# Fitting a helical minibinder to the aromatic loop of a lipocalin

A tryptophan, flanked in its loop by phenylalanines and a proline, is the most distinctive residue of this site. The target is a lipocalin family protein from a Bdellovibrionales bacterium, and the binder is a 74-residue helical miniprotein. All structures and binding effects here come from computer prediction, not laboratory measurement.

Target sequence: MRTATVISLFIFSVLTAEADPMKTVDFVDVDKYLGSWYEVASIPQSFQKDCFCSRAEYSLREDGHLRVVNSCNKKSHQGKISIVEGYAKIIDKNTNSKLKVTFFWPFFGDYWIIGLDADYRYSVVSSPDRSTLWVLSRTPILDPRLLQMALDDAKRQGLNLTKLQFRSNDDCMYGN

Starting binder: NELEEKAKELVKKMAANVRKARENGIEMSPKEFMEFMFAKMEANDVLLEMTGGKLTLSDFEPVLYESIEEELAQ

Structure prediction before any mutation:
Amino acid sequence: MRTATVISLFIFSVLTAEADPMKTVDFVDVDKYLGSWYEVASIPQSFQKDCFCSRAEYSLREDGHLRVVNSCNKKSHQGKISIVEGYAKIIDKNTNSKLKVTFFWPFFGDYWIIGLDADYRYSVVSSPDRSTLWVLSRTPILDPRLLQMALDDAKRQGLNLTKLQFRSNDDCMYGN
Amino acid sequence: NELEEKAKELVKKMAANVRKARENGIEMSPKEFMEFMFAKMEANDVLLEMTGGKLTLSDFEPVLYESIEEELAQ
Repeated sequence: MRTATVISLFIFSVLTAEADPMKTVDFVDVDKYLGSWYEVASIPQSFQKDCFCSRAEYSLREDGHLRVVNSCNKKSHQGKISIVEGYAKIIDKNTNSKLKVTFFWPFFGDYWIIGLDADYRYSVVSSPDRSTLWVLSRTPILDPRLLQMALDDAKRQGLNLTKLQFRSNDDCMYGN
Repeated sequence: NELEEKAKELVKKMAANVRKARENGIEMSPKEFMEFMFAKMEANDVLLEMTGGKLTLSDFEPVLYESIEEELAQ
């Protein structure tokens, strides 16, 4: 009689602890969110760039999406202004706080508004995995009290701020 | 020339980013998204310089899409 050998493969799954799902703000008035936003702090990216005086400009498109124009001054505060354009779509119309942004359709990245000043003087933006963070301001220099409120919003959402860099926007030459 | 070579390098970089993102459907990771955005910003600078500033960014958009798609097809 032939004996059959059964080979069993056991796959060990490694369970990792994950942070609670990130929450976004309850509501964003899109019309109040349009216009200019200046980067006053961010978690730096690993790739090398010579960007200063970073700014985002948001406006409405004819299709109801948001036009996104990001710019920075290359190599100095007075350097040549470099620009990239894309668009954003709002995923949840009940809150308007979760957007998807593209610079090459149809590939999108997440733009989650996790903190927002009641008077729209600052915005705190991240990704669901907490790997990115921007503090945006209506002015190139944000009042230190408002900046601290923005940082507290980020901390409440479990962002690690040890790598956060603050931007000096003094003497920036901004284009139109 | 030097600008044409730089533009080709940036297209290859952006295409590699898109190729990697396709492994996840149509979602770019935060790293891929940021890398692509900055590469496109630099490509816009190169294209503006190559054309003496006579073309707009919206004029470049179809050309950039075509160049990336050609690179992806290889």

The target's aromatic loop runs from Phe103 to Phe108, with Trp105 inside it, and all three binder helices touch it. The binder's second helix also reaches a strand segment from Ser82 to Glu85 and a patch around Phe47. Each step is made on the baseline, meaning the best design so far, and compared with it.

## The second helix and the loop before it

Step 1 is Met34→Leu, and computed binding goes down sharply. In the baseline, this methionine on the binder's second helix lies against the target's Gln45, Phe47 and Trp134. With leucine, the binder cannot be placed reliably, so there are no new contacts to read. Both residues are hydrophobic, which suggests a problem of shape: leucine is shorter and branched, and may not follow the same path between the rings.

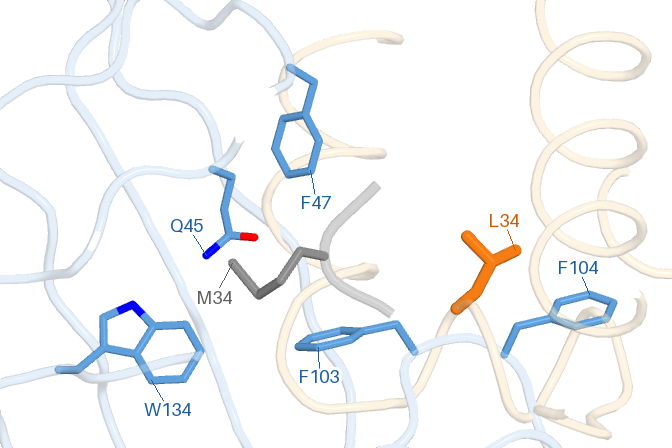
Met34→Leu overlaid on the baseline pose near target Gln45, Phe47 and Trp134, with the old side chain gray, the new one orange and target residues blue. Throughout, dashed lines are the polar contacts of just the one model drawn; the text follows the consensus of the predictions, so the two can differ.

Step 2, Ala39→Leu, is predicted to bind much better. Neither side chain makes a consistent contact with the target. Elsewhere, binder Phe33 gains contact with target Thr102, and binder Ile26 loses its backbone hydrogen bond to target Phe108. Binder Glu27 gives up a salt bridge to target Lys100, but also escapes the like charge of target Asp110. These shifts do not clearly explain so large a gain; leucine may support the binder's own fold. Leu39 joins the baseline.

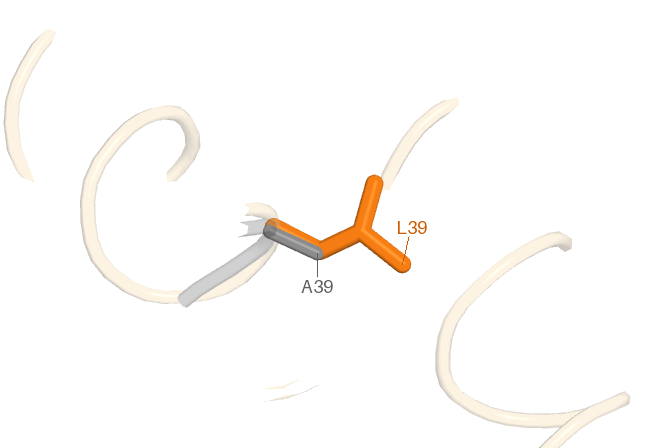
Ala39→Leu, with no target residue near enough to be drawn.

With Glu27→Phe in step 3, the design comes out behind in the prediction. By now this binder loop glutamate only grazes target Phe107. The phenylalanine finds no lasting partner, and neighboring Ile26 loses contact with target Pro106. The ring may disturb the binder's loop while contributing nothing itself, so Glu27 stays.

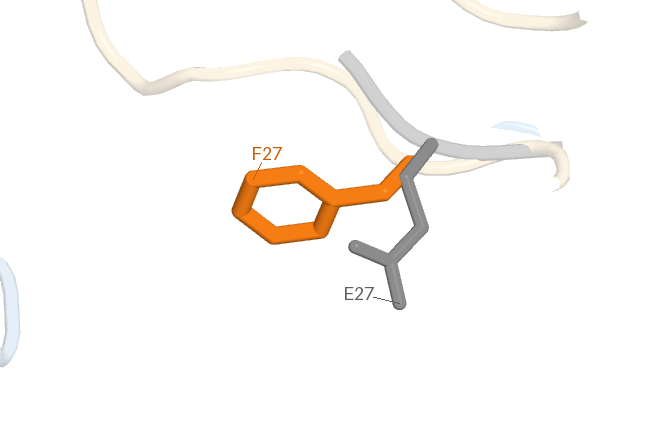
Glu27→Phe, where no target residue lies within drawing range.

Step 4 tries Glu35→Val, which is predicted to bind far worse. Glu35, on the second helix, rests against target Phe47, whereas the valine variant has no dependable bound position. Although charged at its tip, glutamate has a carbon stem that can lie along a ring. Valine has less reach and suits helices poorly, and either could explain the loss.

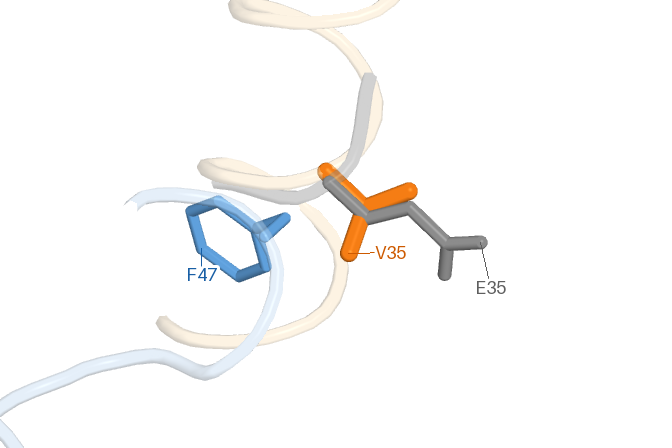
Glu35→Val beside target Phe47.

Phe38→Tyr, in step 5, leaves computed binding about the same. The original ring, on the second helix, sits against the target's Phe47, Gln48 and Cys51. Tyrosine keeps those contacts and adds a hydrogen bond to Gln48. A plausible reading is that the new bond only repays the cost of taking a hydroxyl out of water. The baseline keeps Phe38.

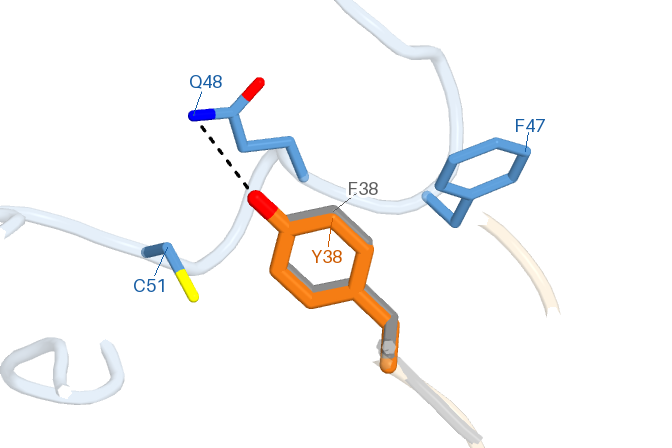
Phe38→Tyr with target Phe47, Gln48 and Cys51.

## Along the strands and the aromatic loop

In step 6, Met37→Tyr lowers computed binding. Met37, also on the second helix, touches the target's Val84 and Phe103. Tyrosine touches both and extends to a hydrogen bond with target Asn70. However, binder Met41 loses contact with target Ile83, and binder Ile26 with target Pro106. The rigid ring probably shifts the binder enough to cost more than it adds, and Met37 is retained.

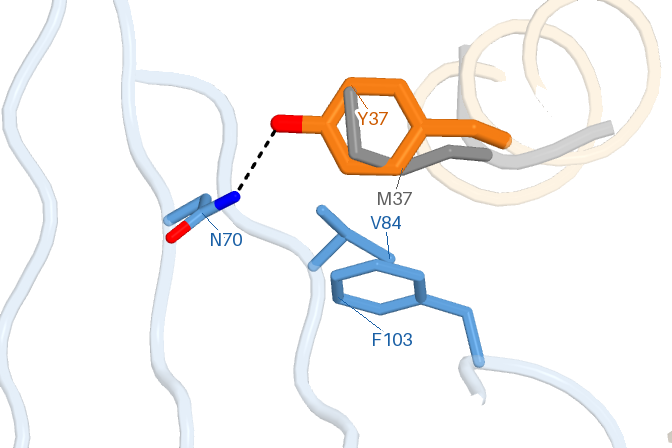
Met37→Tyr among target Asn70, Val84 and Phe103.

Step 7 makes Phe36→Tyr, and the variant falls far behind in the prediction. From the second helix, Phe36 meets target Phe104; tyrosine meets both Phe103 and Phe104. Meanwhile, binder Tyr65 loses its hydrogen bond to the backbone of target Trp105. The hydroxyl may be poorly accommodated among these nonpolar rings, though the contacts alone hardly account for the size of the drop. Phe36 remains.

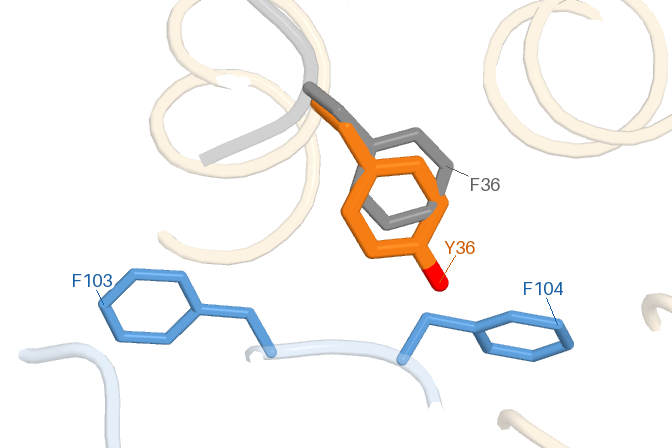
Phe36→Tyr next to target Phe103 and Phe104.

Step 8 combines Asn44→Tyr + Tyr65→Arg, and the pair is predicted to bind better. On the second helix, Asn44 hydrogen bonds to the backbone of target Ile83, while Tyr44 instead leans on that residue. On the third helix, Arg65 does what Tyr65 does, lying against target Phe104 and hydrogen bonding to the Trp105 backbone. Its long stem and polar tip suit both jobs.

Binder Leu57 also gains contact with target Glu85, while binder Phe33 loses Thr102. Covering Ile83 with a ring could help, as could arginine's flexibility, but neither mutation is tested alone. Both enter the baseline.

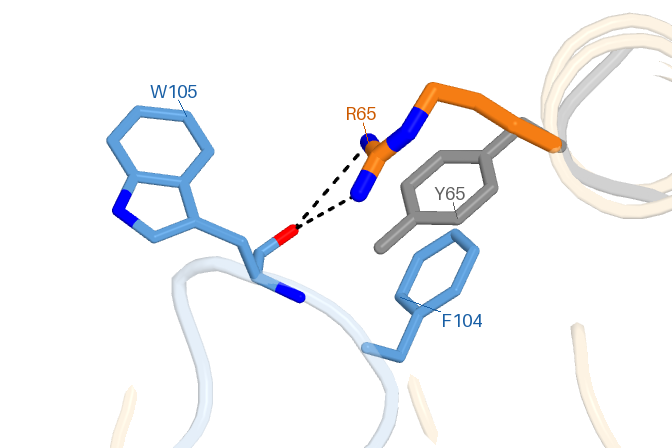
The Tyr65→Arg mutation with target Phe104 and Trp105.

## The patch around Phe47

Step 9 is Phe38→Leu, and computed binding drops steeply. Where phenylalanine covers the target's Phe47, Gln48 and Cys51, leucine leaves the binder without a trustworthy placement. Hydrophobicity alone seems insufficient, perhaps because leucine lacks the ring's reach and flat face.

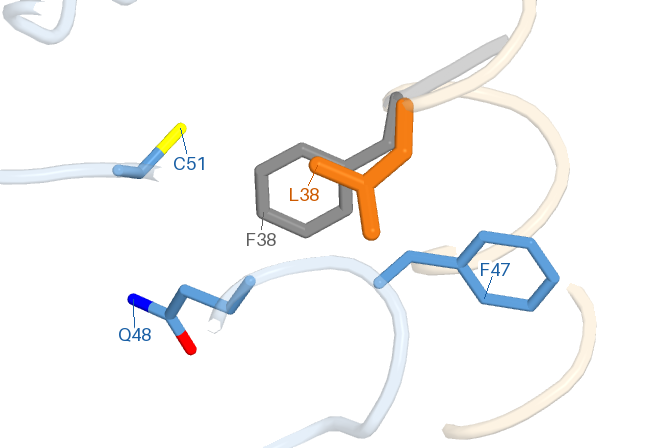
Phe38→Leu superimposed on the baseline pose, with target Phe47, Gln48 and Cys51.

Phe38→Lys follows in step 10 and is predicted to bind much worse. The prediction does not settle on a complex, so no counterpart to the ring's contacts can be identified. Lysine has length but little breadth, and it would bring a charge to a spot occupied by a nonpolar ring.

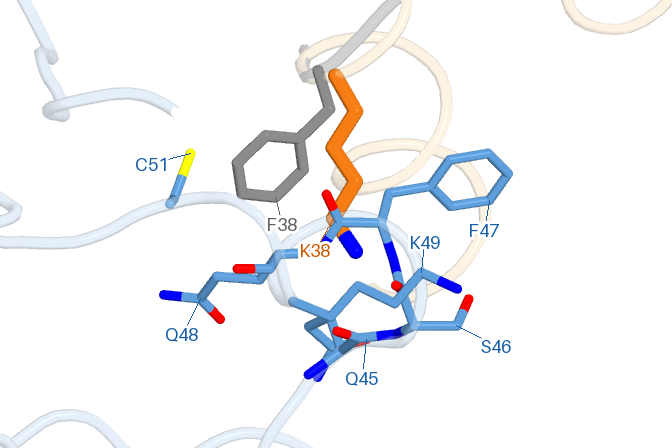
Phe38→Lys overlaid on the baseline pose, near target Gln45, Phe47, Gln48, Lys49 and Cys51.

For step 11 the mutation is Phe38→Thr, which comes out well behind in the prediction. The bound arrangement is again uncertain. Small, polar and branched close to the backbone, threonine would probably leave much of the target's Phe47 patch uncovered.

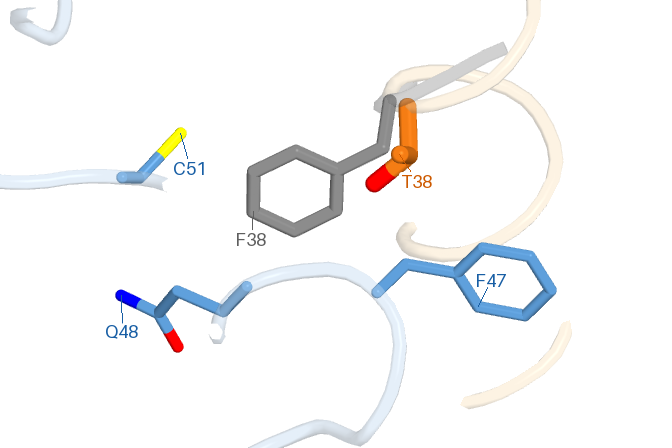
Phe38→Thr placed on the baseline pose beside target Phe47, Gln48 and Cys51.

Step 12, Phe38→Trp, makes no real difference to computed binding. Tryptophan touches the same Phe47, Gln48 and Cys51 as phenylalanine. All three aromatic residues fare alike here, while leucine, lysine and threonine fare far worse, so the ring appears to be what matters. Extra size brings no advantage, and Phe38 stays in the baseline.

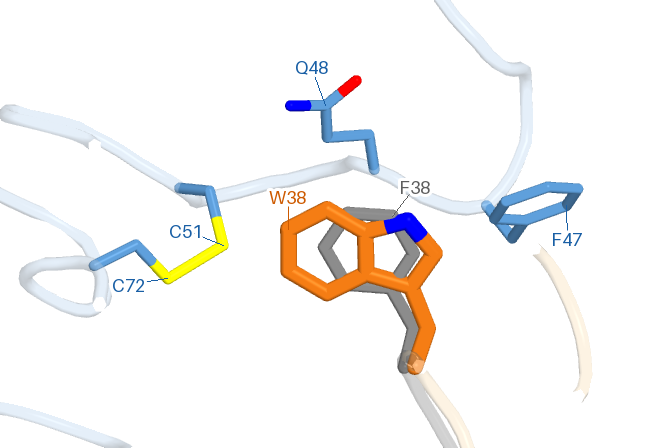
Phe38→Trp with target Phe47, Gln48, Cys51 and Cys72.

## The strand surface and the Phe107 side

With Met41→Tyr in step 13, computed binding goes down by a wide margin. This second-helix methionine nestles against the target's Ser71, Cys72, Ser82, Ile83 and Val84. The tyrosine variant yields no credible docked structure. Methionine can bend to follow the strands, whereas a bulky ring probably cannot fit the same space. Met41 is kept.

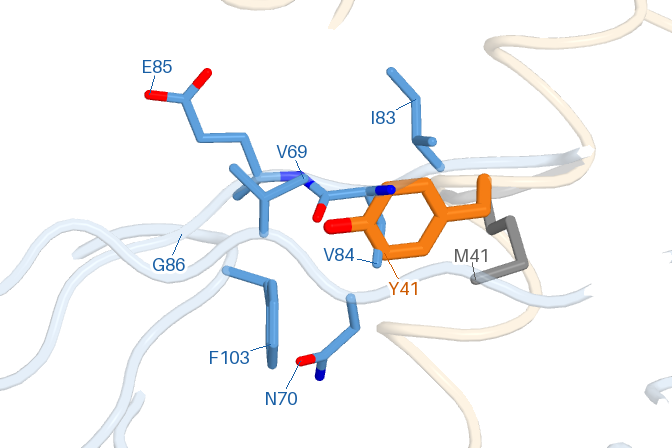
Met41→Tyr overlaid on the baseline pose, near target Asn70, Ile83, Val84, Glu85 and Phe103.

Step 14 pairs Met28→Tyr + Pro30→Arg, and the result is predicted to bind far worse. In the baseline, Met28 in the binder's loop touches target Phe107. Pro30, early in the second helix, only brushes the target's Ser127, Asp129, Ser131 and Thr132. After the mutations, the binder's position is unresolved. Tyrosine might crowd the aromatic loop, or losing proline might loosen the start of the helix, but the effects cannot be separated. Neither is carried forward.

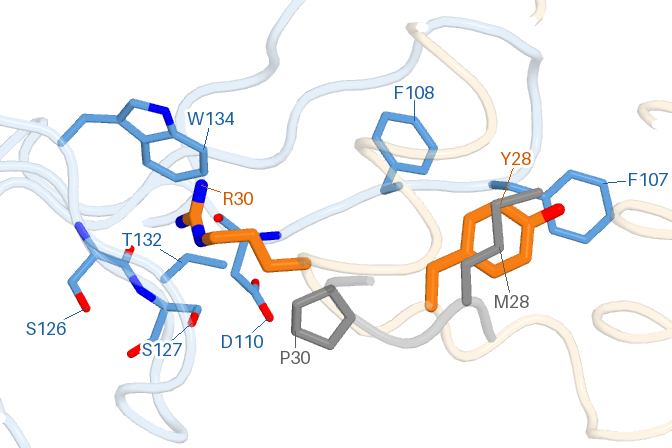
Met28→Tyr + Pro30→Arg superimposed on the baseline pose, with target Phe107, Phe108, Ser127, Thr132 and Trp134.

Step 15 is Arg22→Tyr, and it comes out ahead in the prediction. Both side chains extend from the first helix to target Phe107, and binder Phe33 regains its contact with target Thr102. Tyrosine's broad, uncharged ring is plausibly a better partner for phenylalanine here than a mobile arginine. Tyr22 joins the baseline.

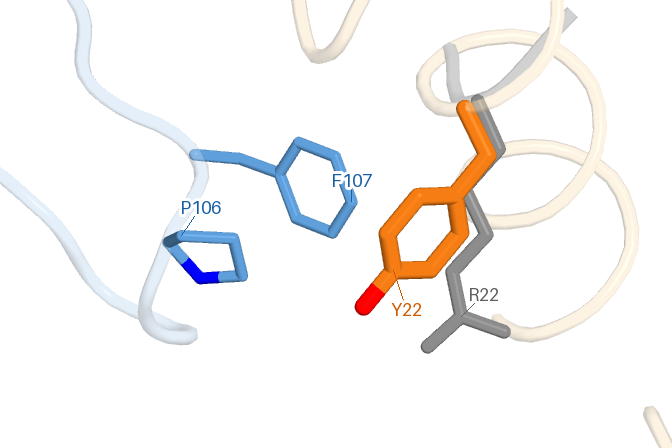
Arg22→Tyr beside target Pro106 and Phe107.

## What this target wants

The best design overall carries Arg22→Tyr + Ala39→Leu + Asn44→Tyr + Tyr65→Arg. It is predicted to bind much better than the starting binder, with a confidently modelled interface.

Final binder: NELEEKAKELVKKMAANVRKAYENGIEMSPKEFMEFMFLKMEAYDVLLEMTGGKLTLSDFEPVLRESIEEELAQ

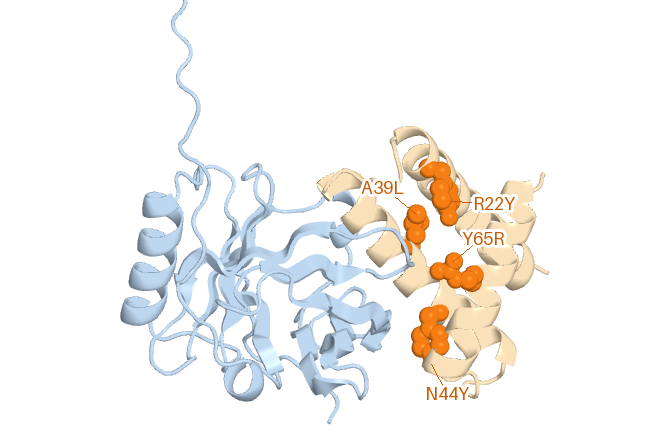
The final complex, with the target pale blue, the binder pale orange and side chains that differ from the start as orange spheres.

The predictions favor a largely hydrophobic second helix with closely fitted side chains. On the binder, position 38 needs an aromatic ring against the target's Phe47 patch, with Glu35 alongside. Flexible methionines at 34, 37 and 41 beat the replacements tried, and position 36 prefers phenylalanine to tyrosine. Leucine is favored at 39, even without touching the target.

Around the aromatic loop, the predictions favor binder Tyr22 against target Phe107, and Arg65 at Phe104 and the Trp105 backbone, paired with Tyr44 on target Ile83. Binder Phe33 contacts the aromatic loop too, and Lys40 and Asp45 supply hydrogen bonds, though none of these is varied.

The predictions argue against a nonaromatic residue at 38, branched replacements at 34 or 35, tyrosine at 36, 37 or 41, phenylalanine at 27, and Tyr28 combined with Arg30. An added hydrogen bond is not enough reason to keep a mutation here, as the shape of the side chain appears to count for more.